# Fitting a nanobody to a DUF4279 domain-containing protein

How does a binder cover a surface where greasy side chains lie among acids and bases? Burying the former is favorable, but burying a charge is costly unless it finds a partner. A largely β-stranded site on a DUF4279 domain-containing protein from the Rhizobium/Agrobacterium group poses this problem to a nanobody.

Target: MSAVSRFEITLRISGDHLDPREITTLLGVEPHLAYRKGGVWKTPKGTSVVGRTGLWNVGAKEVDSGNFEEAIARFLSGIPAAPDVFLALASRFKVELFCGLFLDEYNSGLEISPAVMTLMVERGISLDLDIYSSCDSGEDCED

Starting nanobody: DVQLQASGGGSVQAGGSLRLSCVASQNILFFKSMGWYRQVPGSQRERVALIFGQSEYYAGSVEGRFTISRDNAKNSIYLQMNNLKPEDSAVYYCRAKDKVPYWGQGTQVTVSS

A model of the two together, with the target as the first chain:
Amino acid sequence: MSAVSRFEITLRISGDHLDPREITTLLGVEPHLAYRKGGVWKTPKGTSVVGRTGLWNVGAKEVDSGNFEEAIARFLSGIPAAPDVFLALASRFKVELFCGLFLDEYNSGLEISPAVMTLMVERGISLDLDIYSSCDSGEDCED
Amino acid sequence: DVQLQASGGGSVQAGGSLRLSCVASQNILFFKSMGWYRQVPGSQRERVALIFGQSEYYAGSVEGRFTISRDNAKNSIYLQMNNLKPEDSAVYYCRAKDKVPYWGQGTQVTVSS
């Protein structure tokens, strides 16, 4: 078993011509964050900030279930869209799972099985991992 | 080009509170993670608090005392620091990451006993 006991999984779809309502309709789930390219914001200092691209995110409702690849499978099964709907989106937009992995120990590993790789490949989904060490308390960390 | 402007540091007595702010020049909703790190001279920079996805993560030494939050309308993240201790004295840096990390210039926090 992996020592990665805490993780976050988010499906992120991004691109310049993204219409959040289209994505919601096609995937059959509500995003927790979505917007089109080109929104102009002002910071408290009055600087204009322009959205660089469109975005549609939905995160897993479940946290820290103990097995990362089972969590990916559960997350994808909760999205009613068929794999070819995902593939069509992936031809137009960047489609990725971005995942935070929070290590319990200074050294950990995990396995991603062919079954989970198939789920991702058949949907055109990229895996993007951010890995955070357990060294925040100054224990035996070499980093 | 992404720029992060951190502010809100200062001197405070032990048990006091401070609120740090970080304003981004890029829409904060595009970042995959945003957070606060701190560094004491002679030590490595350590993670204090992080927003990733829909969750917040804290170092054990600050959990229950510090709260990270996000205000999308102000394009900012905050660190509310309560019940400050002398060991919380450090330069605090905000960090934002999409593909590569971007760092603010830092703001000094000094806690007197």

All structures here are predicted, and the binding outcomes are computed from them rather than measured. Numbering is sequential along each chain, with no antibody scheme. Each mutant makes one substitution in the incumbent, the best design so far.

## F30->R

Q: Binder F30, in CDR1, lies against target R52 and T53 and has a backbone hydrogen bond with target R12. Does F30->R sacrifice predicted binding strength?

A: Yes, a great deal. No reliable pose emerges. The nearby target arginines plausibly repel another positive charge.

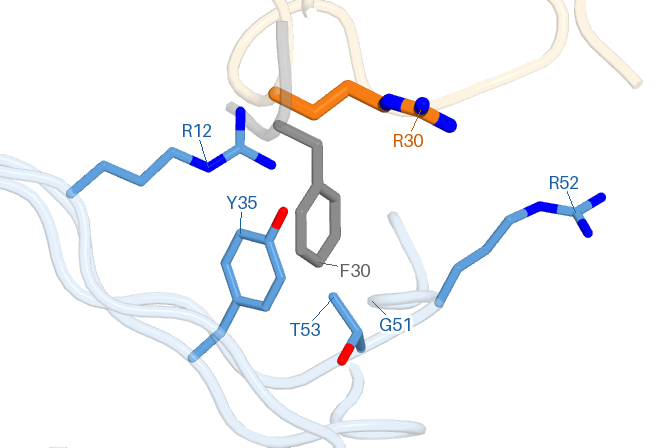
F30->R, with the old side chain gray, the new one orange, and target residues including R12, R52 and T53 blue. Throughout, dashed lines are the polar contacts of just the one model drawn; the description keeps to bonds found in a majority of the models.

## Y58->E

Q: Binder Y58, in CDR2, has no lasting target contact. Does Y58->E make a better or worse predicted binder?

A: Neither; it stays comparable and is not kept. The glutamate also makes no steady contact, while binder E46 now sits near like-charged target D136.

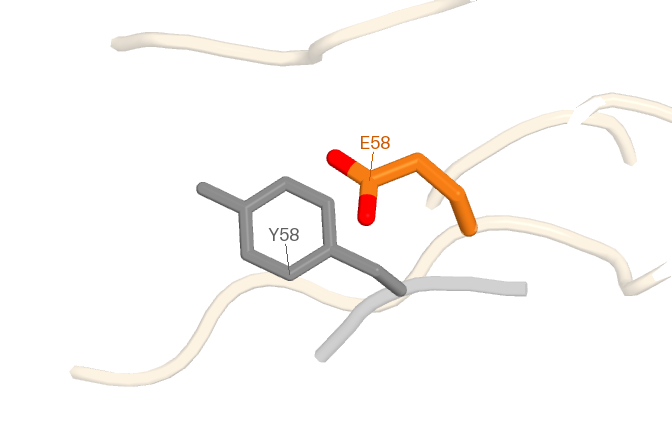
Y58->E, with no target residue close enough to draw.

## L50->Y

Q: Binder L50, in CDR2, rests on target F102 and Y132. With L50->Y, would the modelled binder hold on more firmly?

A: No, far less firmly. Its placement becomes uncertain, perhaps because tyrosine is too bulky to fit against these rings.

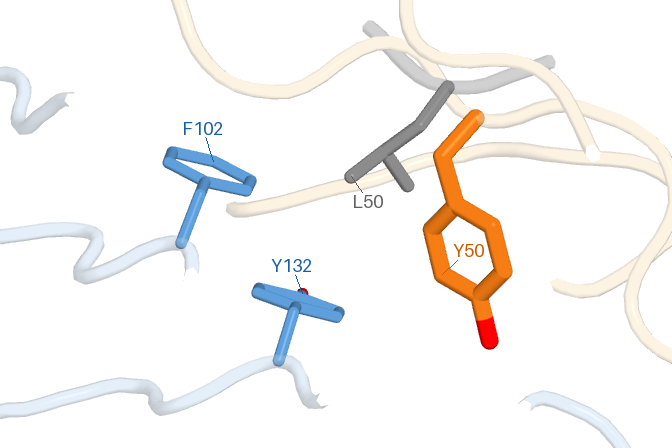
L50->Y beside target F102 and Y132.

## F30->L

Q: The ring of binder F30 meets target R52 and T53. Does F30->L represent an improvement in predicted binding?

A: No, a regression. The complex cannot be modelled with confidence. Hydrophobicity alone seems insufficient here, and a flat ring may matter.

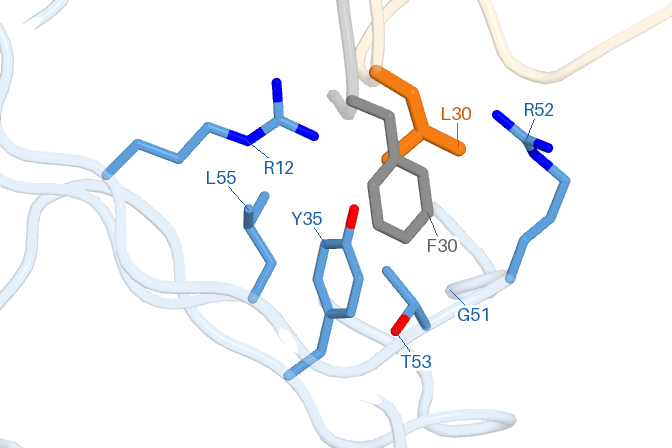
F30->L near target R12, R52 and T53.

## S55->T

Q: Binder S55, in CDR2, hydrogen-bonds to target E8. Is it true that S55->T leaves predicted binding unaffected?

A: Yes, essentially. Threonine also has a hydroxyl and keeps the bond. Binder N75 loses contact with target W41 at no evident cost. Serine stays.

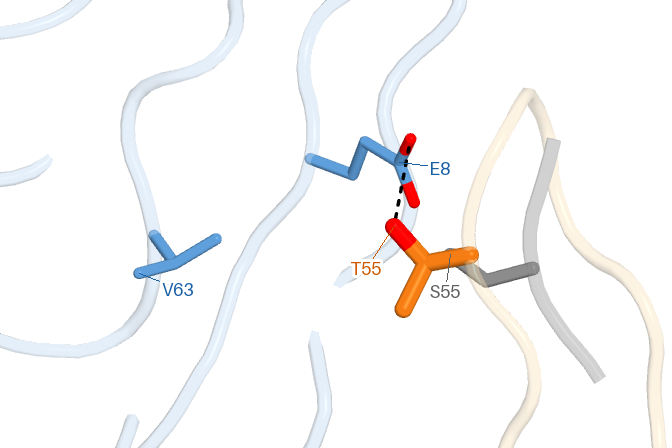
S55->T beside target E8 and V63.

## K99->D

Q: Binder K99, in CDR3, has no consistent target partner. Does K99->D at least match the incumbent in predicted binding?

A: Yes, and surpasses it, becoming the new incumbent. Aspartate forms a salt bridge with target K94. This apparently outweighs its proximity to acidic target E96 and D128, and the loss of binder D98's bridge to target R12.

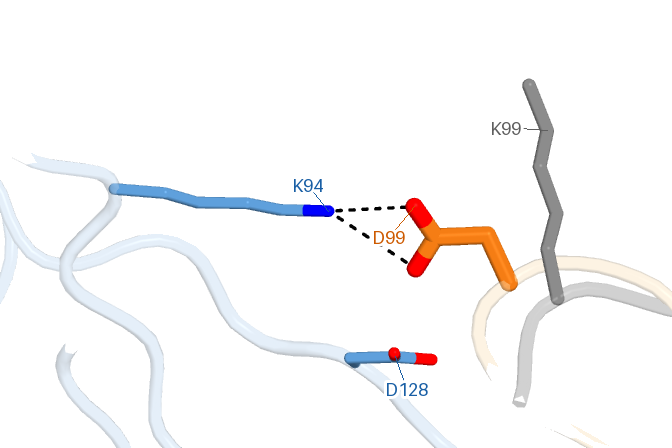
K99->D near target K94 and D128.

## F30->Y

Q: Binder F30 now touches target T53 and L55, retaining its backbone bond with target R12. Does F30->Y sacrifice computed binding strength?

A: No, strength improves, and tyrosine is carried forward. It meets target R52 and T53 and has backbone hydrogen bonds with target R12 and Y35. Binder S25 and N27 gain backbone-to-backbone bonds with target V50, and binder V23 reaches target T47. A ring with a polar tip may help settle the whole loop.

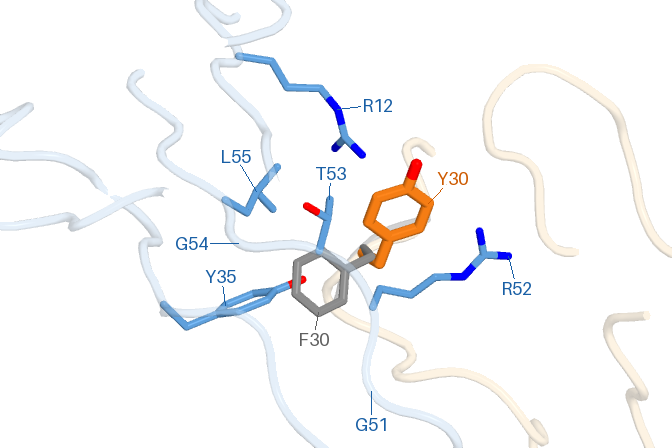
F30->Y among target R12, Y35, R52 and T53.

## D98->N

Q: Binder D98, in CDR3, now forms a salt bridge with target R52. Is the D98->N mutant predicted to be a better or worse binder?

A: A worse binder. Asparagine only grazes target R12, and the recently gained contacts with target T47 and V50 disappear. Since the side chains are similar in size, the charge probably matters.

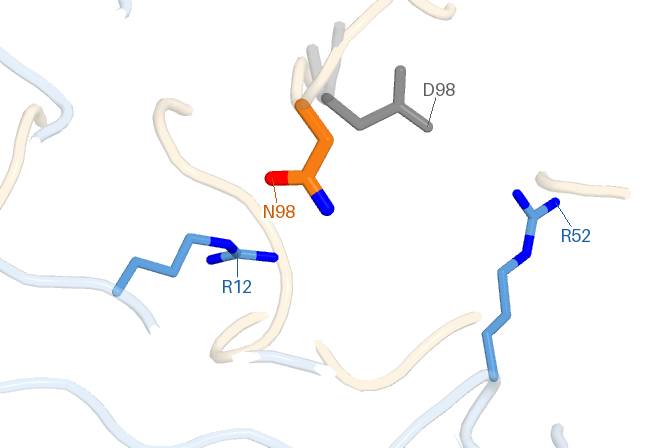
D98->N near target R12 and R52.

## K32->W

Q: Binder K32, in CDR1, bridges to target E96 and D128, touches target F98 and R12, and lies near target K94. Would K32->W give a firmer predicted hold?

A: No, a far weaker one. No dependable pose is found. Tryptophan cannot form the salt bridges and probably crowds the site.

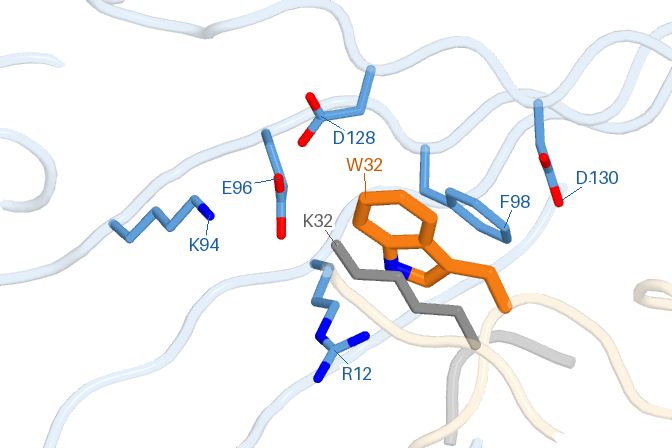
K32->W among target E96, F98 and D128.

## F52->I

Q: Binder F52, in CDR2, covers target E8, F98, C99, G100, F102, D130 and Y132. Does F52->I improve modelled binding?

A: No; it is neither better nor worse, so phenylalanine stays. Isoleucine keeps only target F98, F102 and Y132, suggesting that these aromatic partners supply most of the benefit.

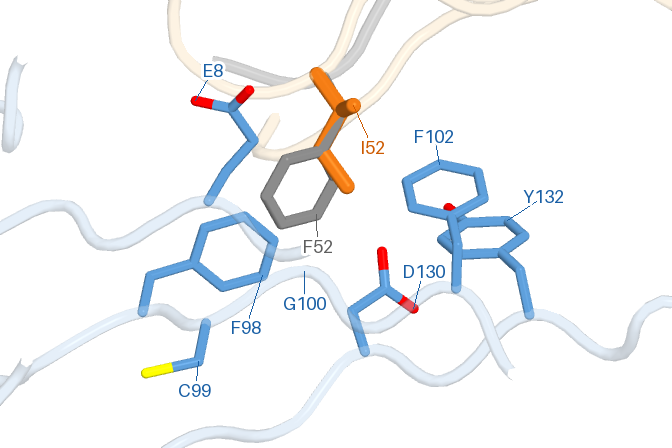
F52->I against target F98, F102 and Y132.

## Q26->V

Q: Binder Q26, in CDR1, leans on target R52 and hydrogen-bonds to it. Is it true that Q26->V leaves predicted binding unaffected?

A: No, predicted binding rises, and this mutant becomes the incumbent. Valine keeps the packing without the hydrogen bond. The contacts do not explain the gain, though a β-branched residue may steady the extended backbone.

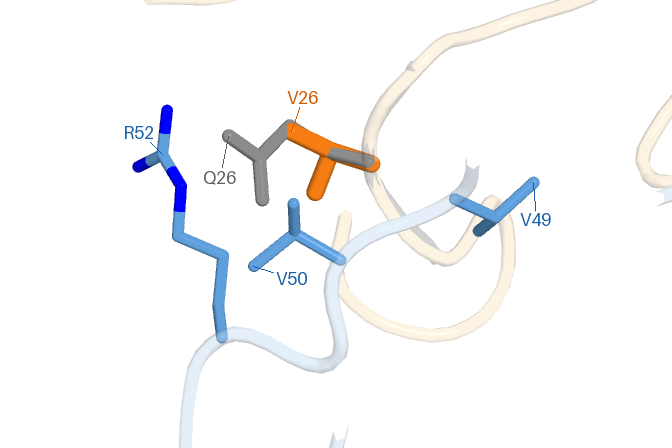
Q26->V beside target V49, V50 and R52.

## G53->T

Q: Binder G53, in CDR2, only brushes target E8. Does G53->T clear the bar of the incumbent's predicted binding?

A: No, it falls short. Binder T53 and S55 gain backbone hydrogen bonds with target E8, while binder F52 loses target C99, G100 and D130. F52->I sheds those contacts harmlessly, so the cost may instead be strain in a turn suited to glycine.

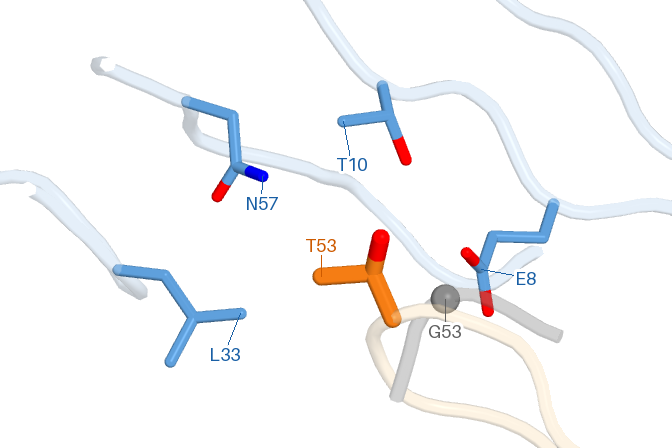
G53->T near target E8, T10 and L33.

## K32->N

Q: Binder K32 pairs its charge with target E96 and D128. Does K32->N sacrifice predicted binding strength?

A: Yes, severely. Asparagine hydrogen-bonds to target R12 and touches target F98, but the pose shifts, and binder V23, S25 and V26 lose target T47, V50 and R52, respectively. The missing salt bridges probably help position CDR1.

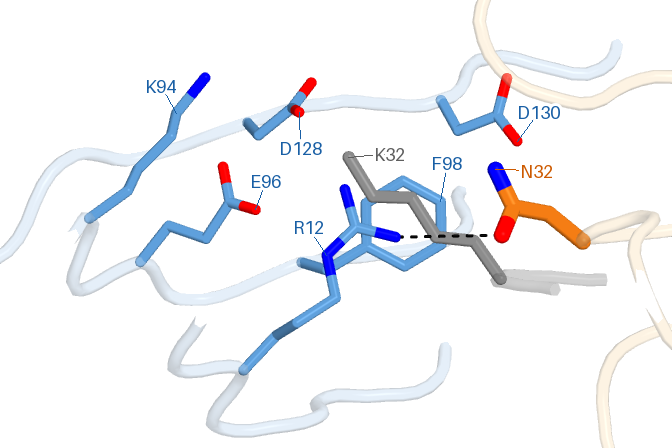
K32->N among target R12, E96, F98 and D128.

## Y57->R

Q: Binder Y57, in CDR2, touches target R6 and F102 and hydrogen-bonds to target E8. Should we expect a better or worse binder from Y57->R?

A: A better one by prediction, and it is kept. Arginine still touches target F102 and forms salt bridges with target E8 and D64. These seem to outweigh the nearby positive charge of target R6 and a lost bridge between binder R47 and target D136.

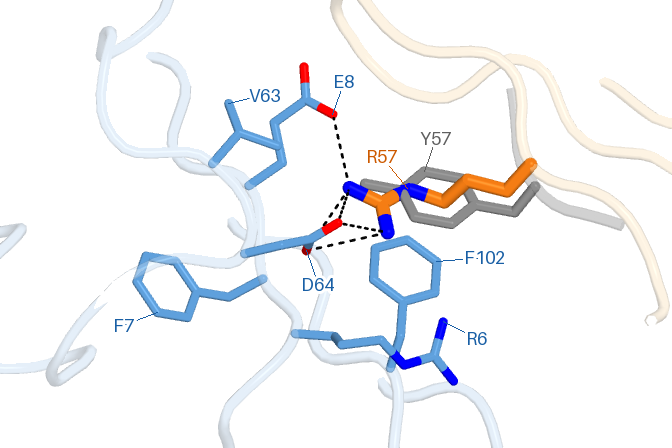
Y57->R among target R6, E8, D64 and F102.

## K32->R

Q: Binder K32 reaches across target F98 to target E96 and D128. With K32->R, would the modelled binder hold on more firmly?

A: No, far less firmly. Arginine keeps those partners, but binder D99 loses its bridge to target K94. That may be only part of the cause: the broader charged group probably fits this crowded spot poorly.

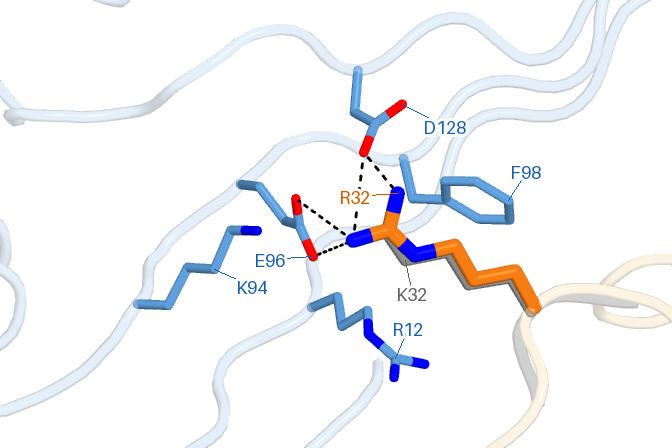
K32->R among target K94, E96, F98 and D128.

## S55->N

Q: Binder S55 still hydrogen-bonds to target E8. Does S55->N represent an improvement in computed binding?

A: No; it is about the same, and the incumbent stands. Asparagine keeps the bond and adds packing against target E8, with no apparent benefit.

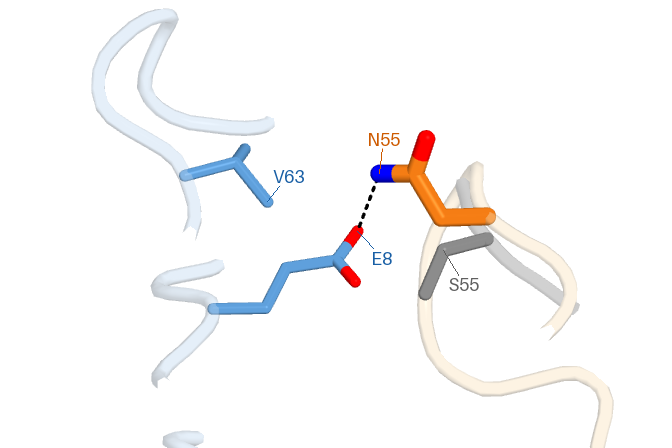
S55->N beside target E8 and V63.

## N27->F

Q: Binder N27, in CDR1, pairs its backbone with target V50 and touches target G51. Is it true that N27->F leaves predicted binding unaffected?

A: No, predicted binding drops. The backbone bond survives and the ring meets target Y35, but binder L29 loses that same residue. The ring may displace a more useful contact.

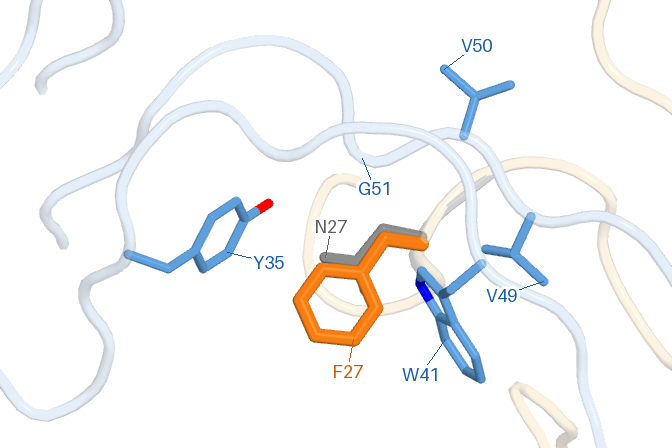
N27->F near target Y35, V50 and G51.

## F52->G

Q: Binder F52 spans the patch around target F98, F102 and Y132. Is F52->G predicted to bind at least as well as the incumbent?

A: No, it falls far short. Glycine makes no lasting contact. Binder S33 loses its bond to target Y132, binder R57 its bridge to target D64, and binder K97 its packing against target D130. An unfilled gap probably loosens the surroundings.

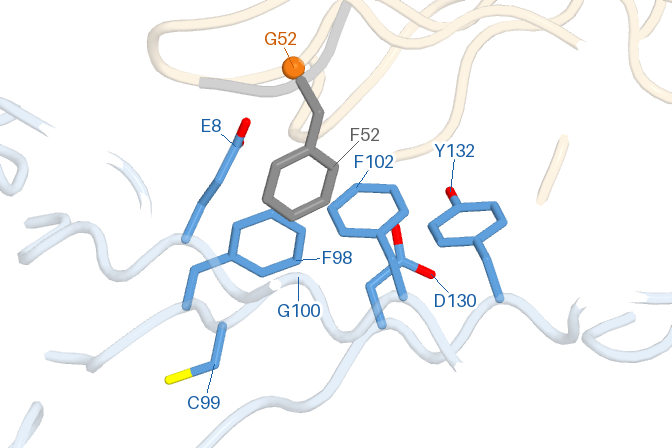
F52->G facing target F98, F102 and Y132.

## The design with K99->D, F30->Y, Q26->V and Y57->R

The best design carries these four substitutions. Its interface is confidently modelled, and its predicted binding is far better than the starting nanobody's.

Final nanobody: DVQLQASGGGSVQAGGSLRLSCVASVNILYFKSMGWYRQVPGSQRERVALIFGQSERYAGSVEGRFTISRDNAKNSIYLQMNNLKPEDSAVYYCRAKDDVPYWGQGTQVTVSS

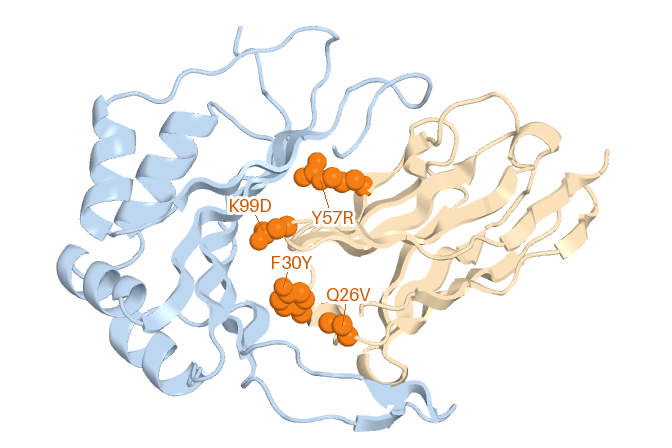
The final complex, with the target pale blue, the binder pale orange, and side chains that differ from the start as orange spheres.

## What this target wants

The predictions favor a hydrophobic center with closely matched charges around it. Binder positions 50 and 52 cover the target's aromatic patch: leucine suits 50, and phenylalanine or isoleucine suits 52. Binder position 32 favors lysine specifically, facing target E96 and D128. Binder R57 complements target E8 and D64, while binder D98 and D99 complement target R52 and K94.

In the binder's CDR1, the predictions favor tyrosine at 30 and valine at 26, with neighboring backbone paired to target V50. Binder position 55 accepts several small hydrogen-bonding residues, and 58 tolerates glutamate.

The predictions disfavor replacing binder K32, even with arginine, removing the ring at 30, emptying 52, neutralizing 98, or adding bulk at 27, 50 or 53.